Target, a DUF861 domain-containing protein from Acidithiobacillus: MTMEYISGAQRATLQSMGLPNDNGFMKDFLGSNDKSTPLTCGFFRMEKGDPLTYKYGFDEMKLVVEGEVIVTDESGQSRKGIPGDIFYFSSGSEITFSSASCATIFYCALREMISSV

Starting antibody Fv, with heavy (HC) and light (LC) chains each numbered sequentially: VH: DVQLQESGPSLVKPSQTLSLTCSVTGDSVTSSAWSWIRKFPGNRLEYMGYVAKFGIEKYNPSLKSRISITRDTSKNQYYLDLNSVTTEDTATYYCANTKKDYWGQGTLVTVSA VL: DIVLTQSPATLSVTPGNSVSLSCRASQSISSYLHWYQQKSHESPRLLIKAASTLLSGIPSRFSGSGSGTDFTLSINSVETEDFGMYFCQQYSSNIPTFGGGTKLEIK

All structures and binding outcomes here are computed predictions, not measurements.

## Variant 1

Problem: What does HC A33Y + HC K53R + LC S93G do to binding?

Solution: Predicted affinity is higher, and this becomes the parent sequence. In CDR-H1, Ala33 only grazed target Gly18, whereas the tyrosine ring covers Gly18, Leu19 and Pro20. In CDR-H2, Arg53 keeps lysine's hydrogen bonds to the target's Ser16 and Met17 backbone and adds one to Ser116. LC position 93 remains peripheral. The broader coverage probably helps, though no change is isolated.

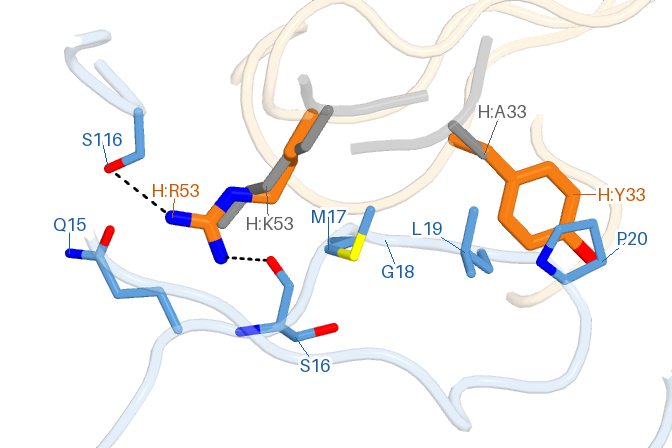
HC K53R and A33Y beside target Ser16 to Pro20 and Ser116, with old side chains gray, new ones orange and the target blue. The close-ups each come from a single predicted structure, whose polar contacts are dashed; the description keeps to bonds found in a majority of the models.

## Variant 2

Problem: How does HC Y33M + LC Y91F + LC N94I fare?

Solution: It is expected to reduce affinity sharply, and no reliable complex emerges. In the parent sequence, both tyrosines rest against target Pro20, and LC Asn94 hydrogen-bonds to target Thr53. Methionine lacks the ring and isoleucine the polar group, so either may matter.

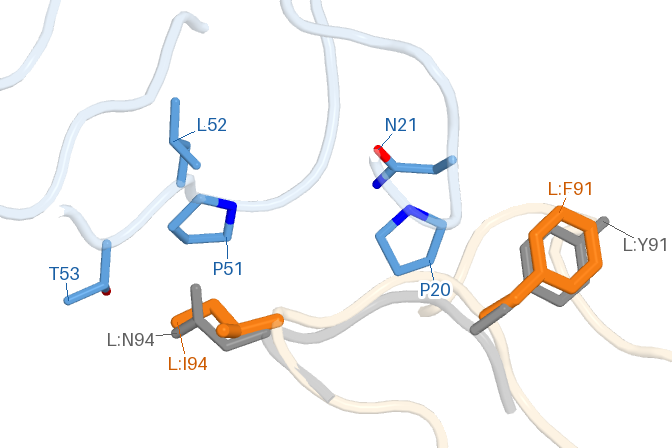
LC N94I and Y91F near target Pro20 and Thr53.

## Variant 3

Problem: What follows from HC R53K + LC S92M?

Solution: Predicted affinity is lower, and the binding position is uncertain. Lysine bonded to the target backbone in the starting design, which casts suspicion on LC Met92: it cannot reproduce serine's hydrogen bond to target Asp50.

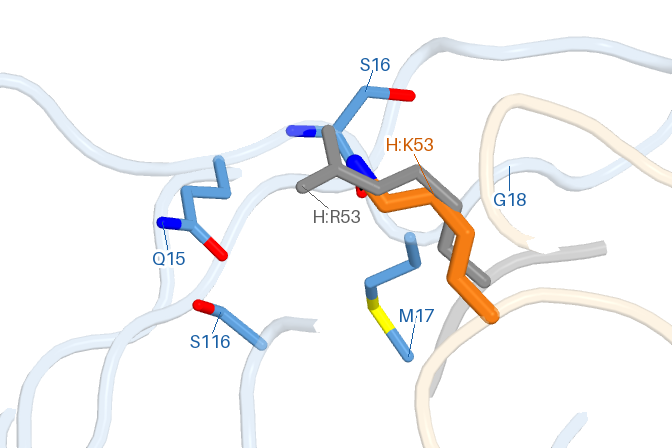
HC R53K near target Ser16, Met17 and Ser116.

## Variant 4

Problem: What is the effect of HC K58Y + LC Y32K + LC N94Q?

Solution: It is expected to enhance affinity and becomes the parent sequence. HC position 58 trades a bond to the target's Thr53 backbone for ring contact with Leu19. LC Gln94 still bonds to that backbone and reaches target Leu52, while LC Lys32, like the tyrosine before it, only brushes the target. Framework HC Lys64 gains a salt bridge to target Glu94, and HC Arg53 loses target Ser116. Burying the two leucines may contribute.

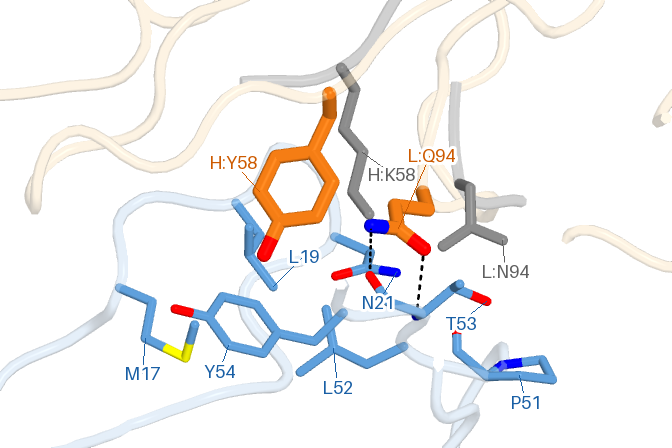
LC N94Q and HC K58Y near target Leu19, Leu52 and Thr53.

## Variant 5

Problem: Where does HC S32D + LC Q94D lead?

Solution: The pair is expected to help, giving a new parent sequence. The shorter LC Asp94 gives up target Leu52 but accepts hydrogen bonds from both the backbone and side chain of Thr53. LC Lys32 now lies against target Asp50, forming a salt bridge. HC position 32 goes from no steady contact to grazing target Gly18, so the light chain offers the likelier explanation.

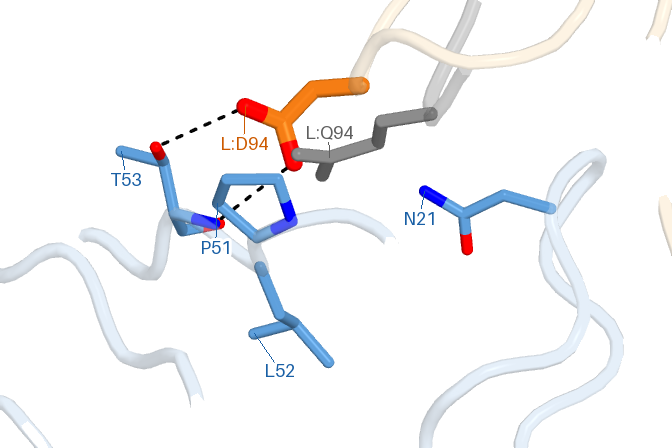
LC Q94D beside target Leu52 and Thr53.

## Variant 6

Problem: Does HC D32G + HC Y50F alter affinity?

Solution: Predicted affinity is lower. Gly32 skims target Gly18 as aspartate did, and Phe50 keeps target Pro20 while adding Leu19. These contacts do not explain the decline.

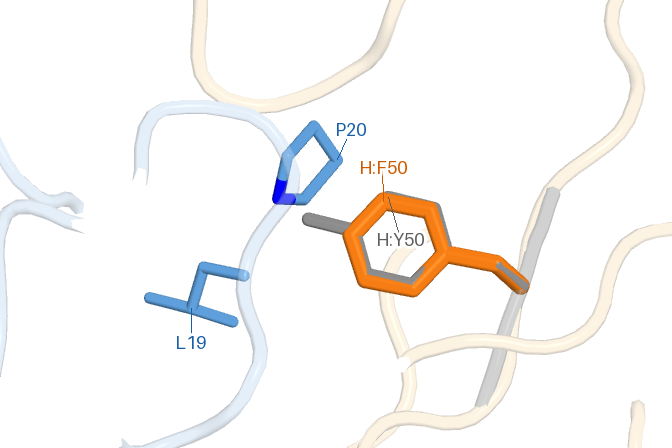
HC Y50F beside target Leu19 and Pro20.

## Variant 7

Problem: What comes of HC Y58M + LC K32L + LC G93Y?

Solution: This is expected to hurt badly, leaving no dependable binding position. Methionine cannot supply the hydrogen bond that HC Tyr58 now makes to the target's Thr53 backbone, and leucine cannot form a salt bridge with target Asp50. Tyrosine may also crowd CDR-L3 near target Asn21.

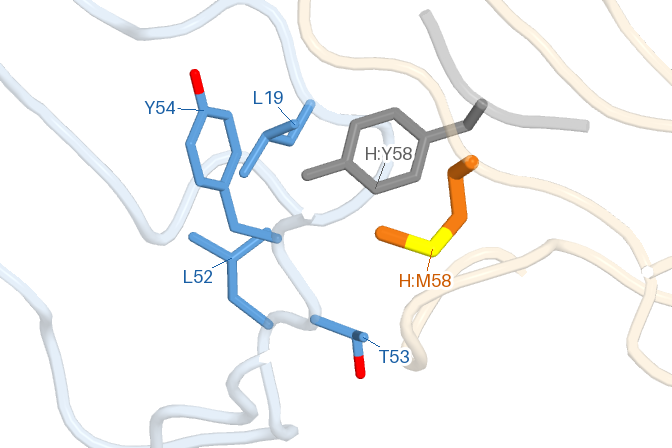
HC Y58M near target Leu19 and Thr53.

## Variant 8

Problem: How does binding respond to HC R53I + LC Y91R + LC D94S?

Solution: Predicted affinity is far lower. HC Ile53 retains the backbone bond to target Met17 but loses Ser16. LC Arg91 hardly meets target Pro20, where the ring sat. LC Ser94 keeps only the side-chain bond to target Thr53, and HC Tyr58 loses target Leu19. The new contacts apparently cannot compensate.

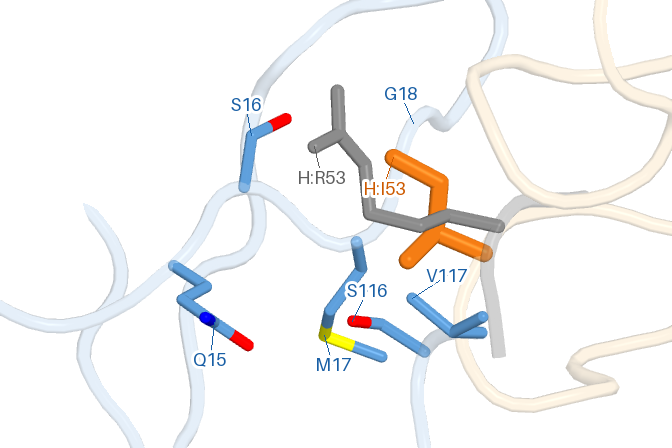
HC R53I near target Ser16, Met17 and Gly18.

## Variant 9

Problem: What happens with HC D32E + HC A52H + HC F54M?

Solution: A large drop in affinity is predicted, without a trustworthy complex. Glu32 lengthens a peripheral side chain. Ala52 sits close to target Met17, Gly18 and Leu19, where histidine may not fit. Flexible methionine may poorly replace Phe54, which spans target Gln15, Met17, Met26, Ile114 and Ser116.

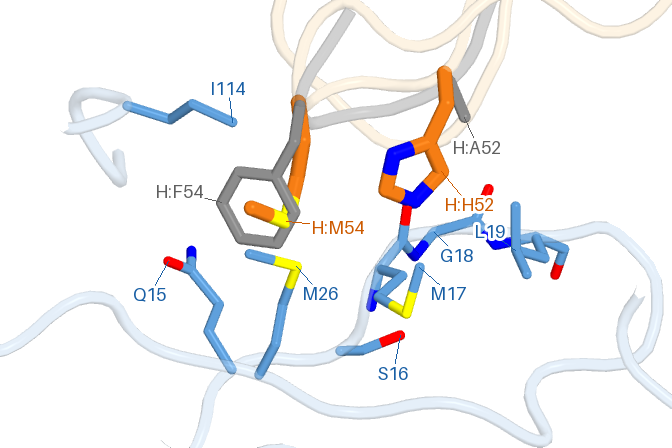
HC F54M and A52H laid onto the parent sequence's pose, near target Met17, Met26 and Ile114.

## Variant 10

Problem: How about HC Y58L + LC Y91W + LC G93Y?

Solution: Expected affinity falls steeply, and the antibody has no clear placement. HC Leu58 lacks the hydroxyl for bonding to target Thr53, while two larger CDR-L3 side chains may crowd target Pro20 and Asn21. As in variant 7, replacing HC Tyr58 and LC Gly93 together obscures their separate roles.

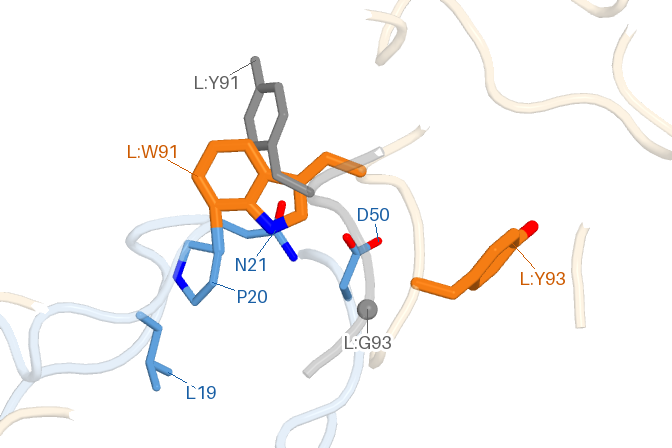
LC Y91W and G93Y near target Pro20 and Asn21.

## Variant 11

Problem: What does HC Y33K + HC Y50F + LC S92L bring?

Solution: It is expected to reduce affinity greatly, with the complex unresolved. HC Phe50 still contacted the target in variant 6, making the others stronger suspects. HC Lys33 offers charge where a ring covered nonpolar target Leu19 and Pro20, and LC Leu92 lacks a hydroxyl for target Asp50.

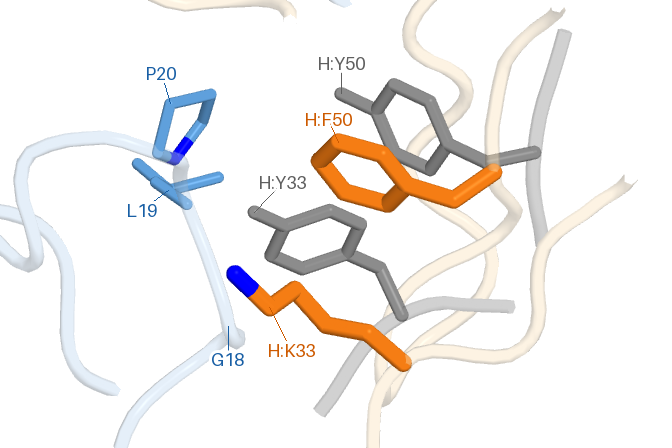
HC Y33K and Y50F near target Leu19 and Pro20.

## Variant 12

Problem: What results from HC F54Q + LC Y91I?

Solution: Predicted affinity is much lower. HC Gln54 holds target Met17 and Ile114 but loses Gln15, Met26 and Ser116, and neighboring HC Arg53 loses its backbone bond to Met17. LC Ile91 only brushes target Pro20. Both sites seem to benefit from a broad, flat ring.

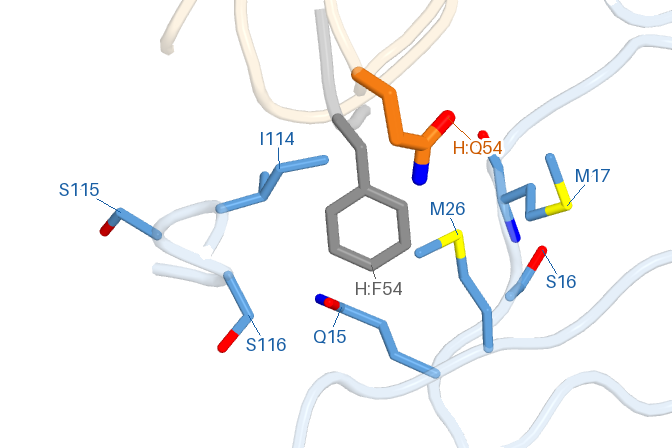
HC F54Q near target Met17, Met26 and Ile114.

## Variant 13

Problem: How does HC I56V + LC S92N + LC D94E compare?

Solution: These changes are expected to hurt. HC Val56 still meets target Tyr54, and LC Glu94 preserves both bonds to target Thr53. LC Asn92 keeps the backbone bond to target Asn21 but loses Asp50, as does LC Lys32. That double loss is a plausible cause.

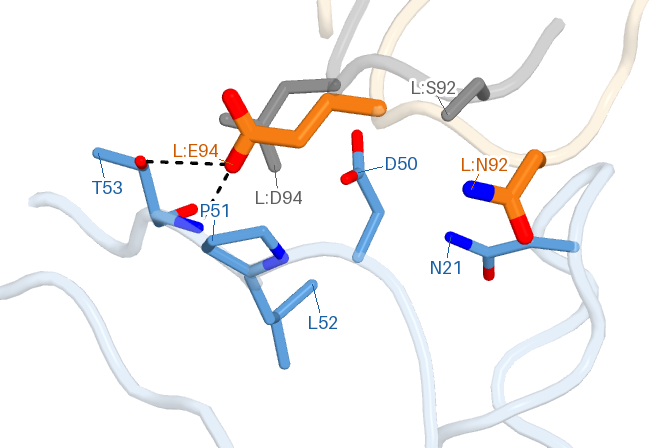
LC D94E and S92N near target Asp50 and Thr53.

## Variant 14

Problem: What is predicted for HC D32S + HC Y58W?

Solution: Affinity is expected to be far lower, and no convincing complex forms. Earlier parent sequences accommodated Ser32, so tryptophan is the likelier cause. It may be too bulky to cover target Leu19 while bonding to Thr53 as tyrosine does.

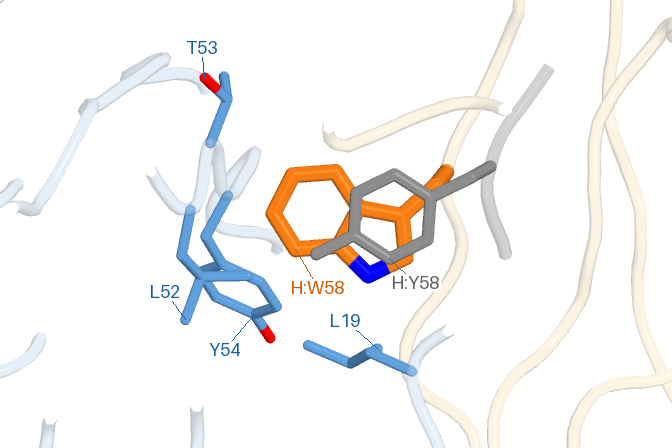
HC Y58W near target Leu19 and Thr53.

## Variant 15

Problem: Where does HC Y33F + HC R53Y + LC S92G leave binding?

Solution: Predicted affinity drops sharply, and the placement is doubtful. HC Phe33 retains a ring for target Pro20, but HC Tyr53 may not reach the target's Ser16 backbone as arginine does. LC Gly92 has no side chain for target Asp50.

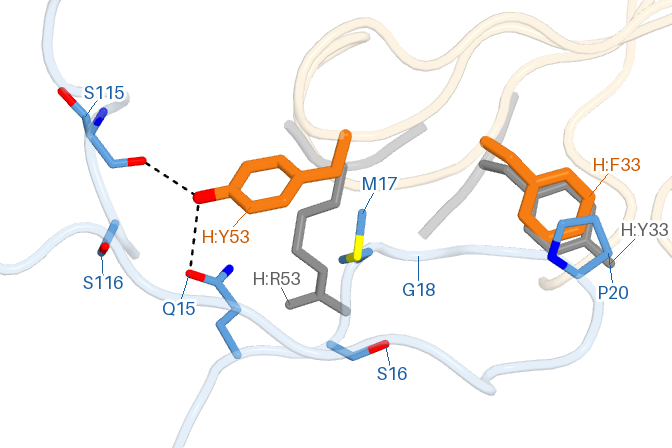
HC R53Y and Y33F near target Ser16 and Pro20.

## Variant 16

Problem: What does HC D32R + HC Y33F + HC F54Y do?

Solution: It is expected to reduce affinity considerably. Arg32 makes no steady contact, where aspartate grazed target Gly18. Phe33 still covers target Leu19 and Pro20. Tyr54 keeps target Met17, Met26 and Ile114, loses Ser116 and hydrogen-bonds to Gln15. Such modest differences leave the large decline unexplained.

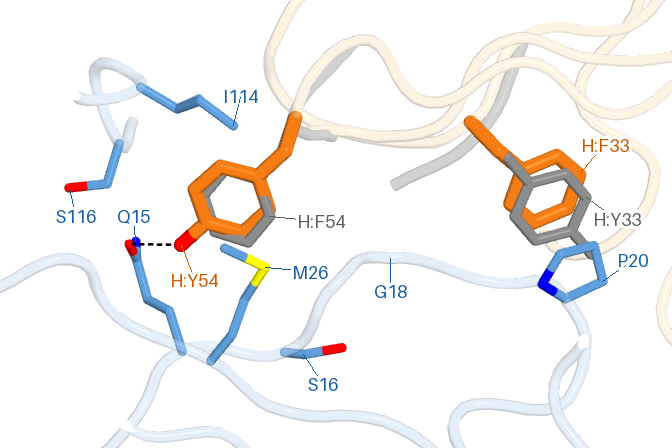
HC F54Y and Y33F near target Gln15, Pro20 and Met26.

## What the target wants

Variant 5 is the best design, with a moderately confident interface and predicted affinity far above the start: VH: DVQLQESGPSLVKPSQTLSLTCSVTGDSVTSDYWSWIRKFPGNRLEYMGYVARFGIEYYNPSLKSRISITRDTSKNQYYLDLNSVTTEDTATYYCANTKKDYWGQGTLVTVSA VL: DIVLTQSPATLSVTPGNSVSLSCRASQSISSKLHWYQQKSHESPRLLIKAASTLLSGIPSRFSGSGSGTDFTLSINSVETEDFGMYFCQQYSGDIPTFGGGTKLEIK

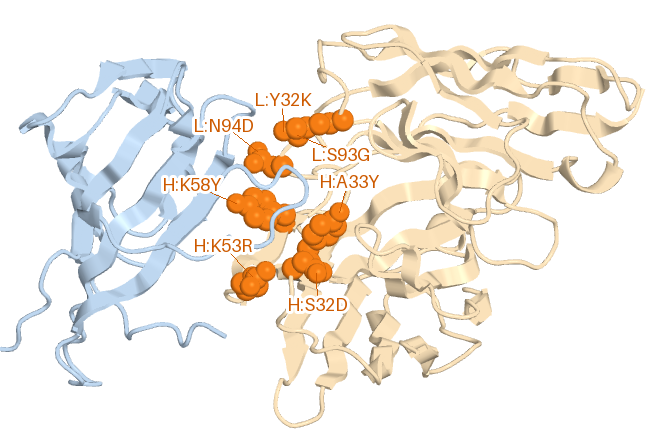
The final complex, with the target pale blue, the binder pale orange and side chains differing from the start as orange spheres.

The predictions favor aromatic rings around the target's Met17 to Pro20 loop: tyrosines at HC 33, HC 50 and LC 91 for Pro20, HC Tyr58 for Leu19, and HC Phe54 for Met17, Met26 and Ile114. They also favor well-placed polar partners: HC Arg53 for the target's Ser16 and Met17 backbone, LC Lys32 and Ser92 for target Asp50, and LC Asp94 for target Thr53.

Since changes always came in groups, individual preferences are inferences. The predictions argue against removing or enlarging those rings, adding bulk at HC 52 or LC 93, and giving up the bonds to target Asp50 and Thr53.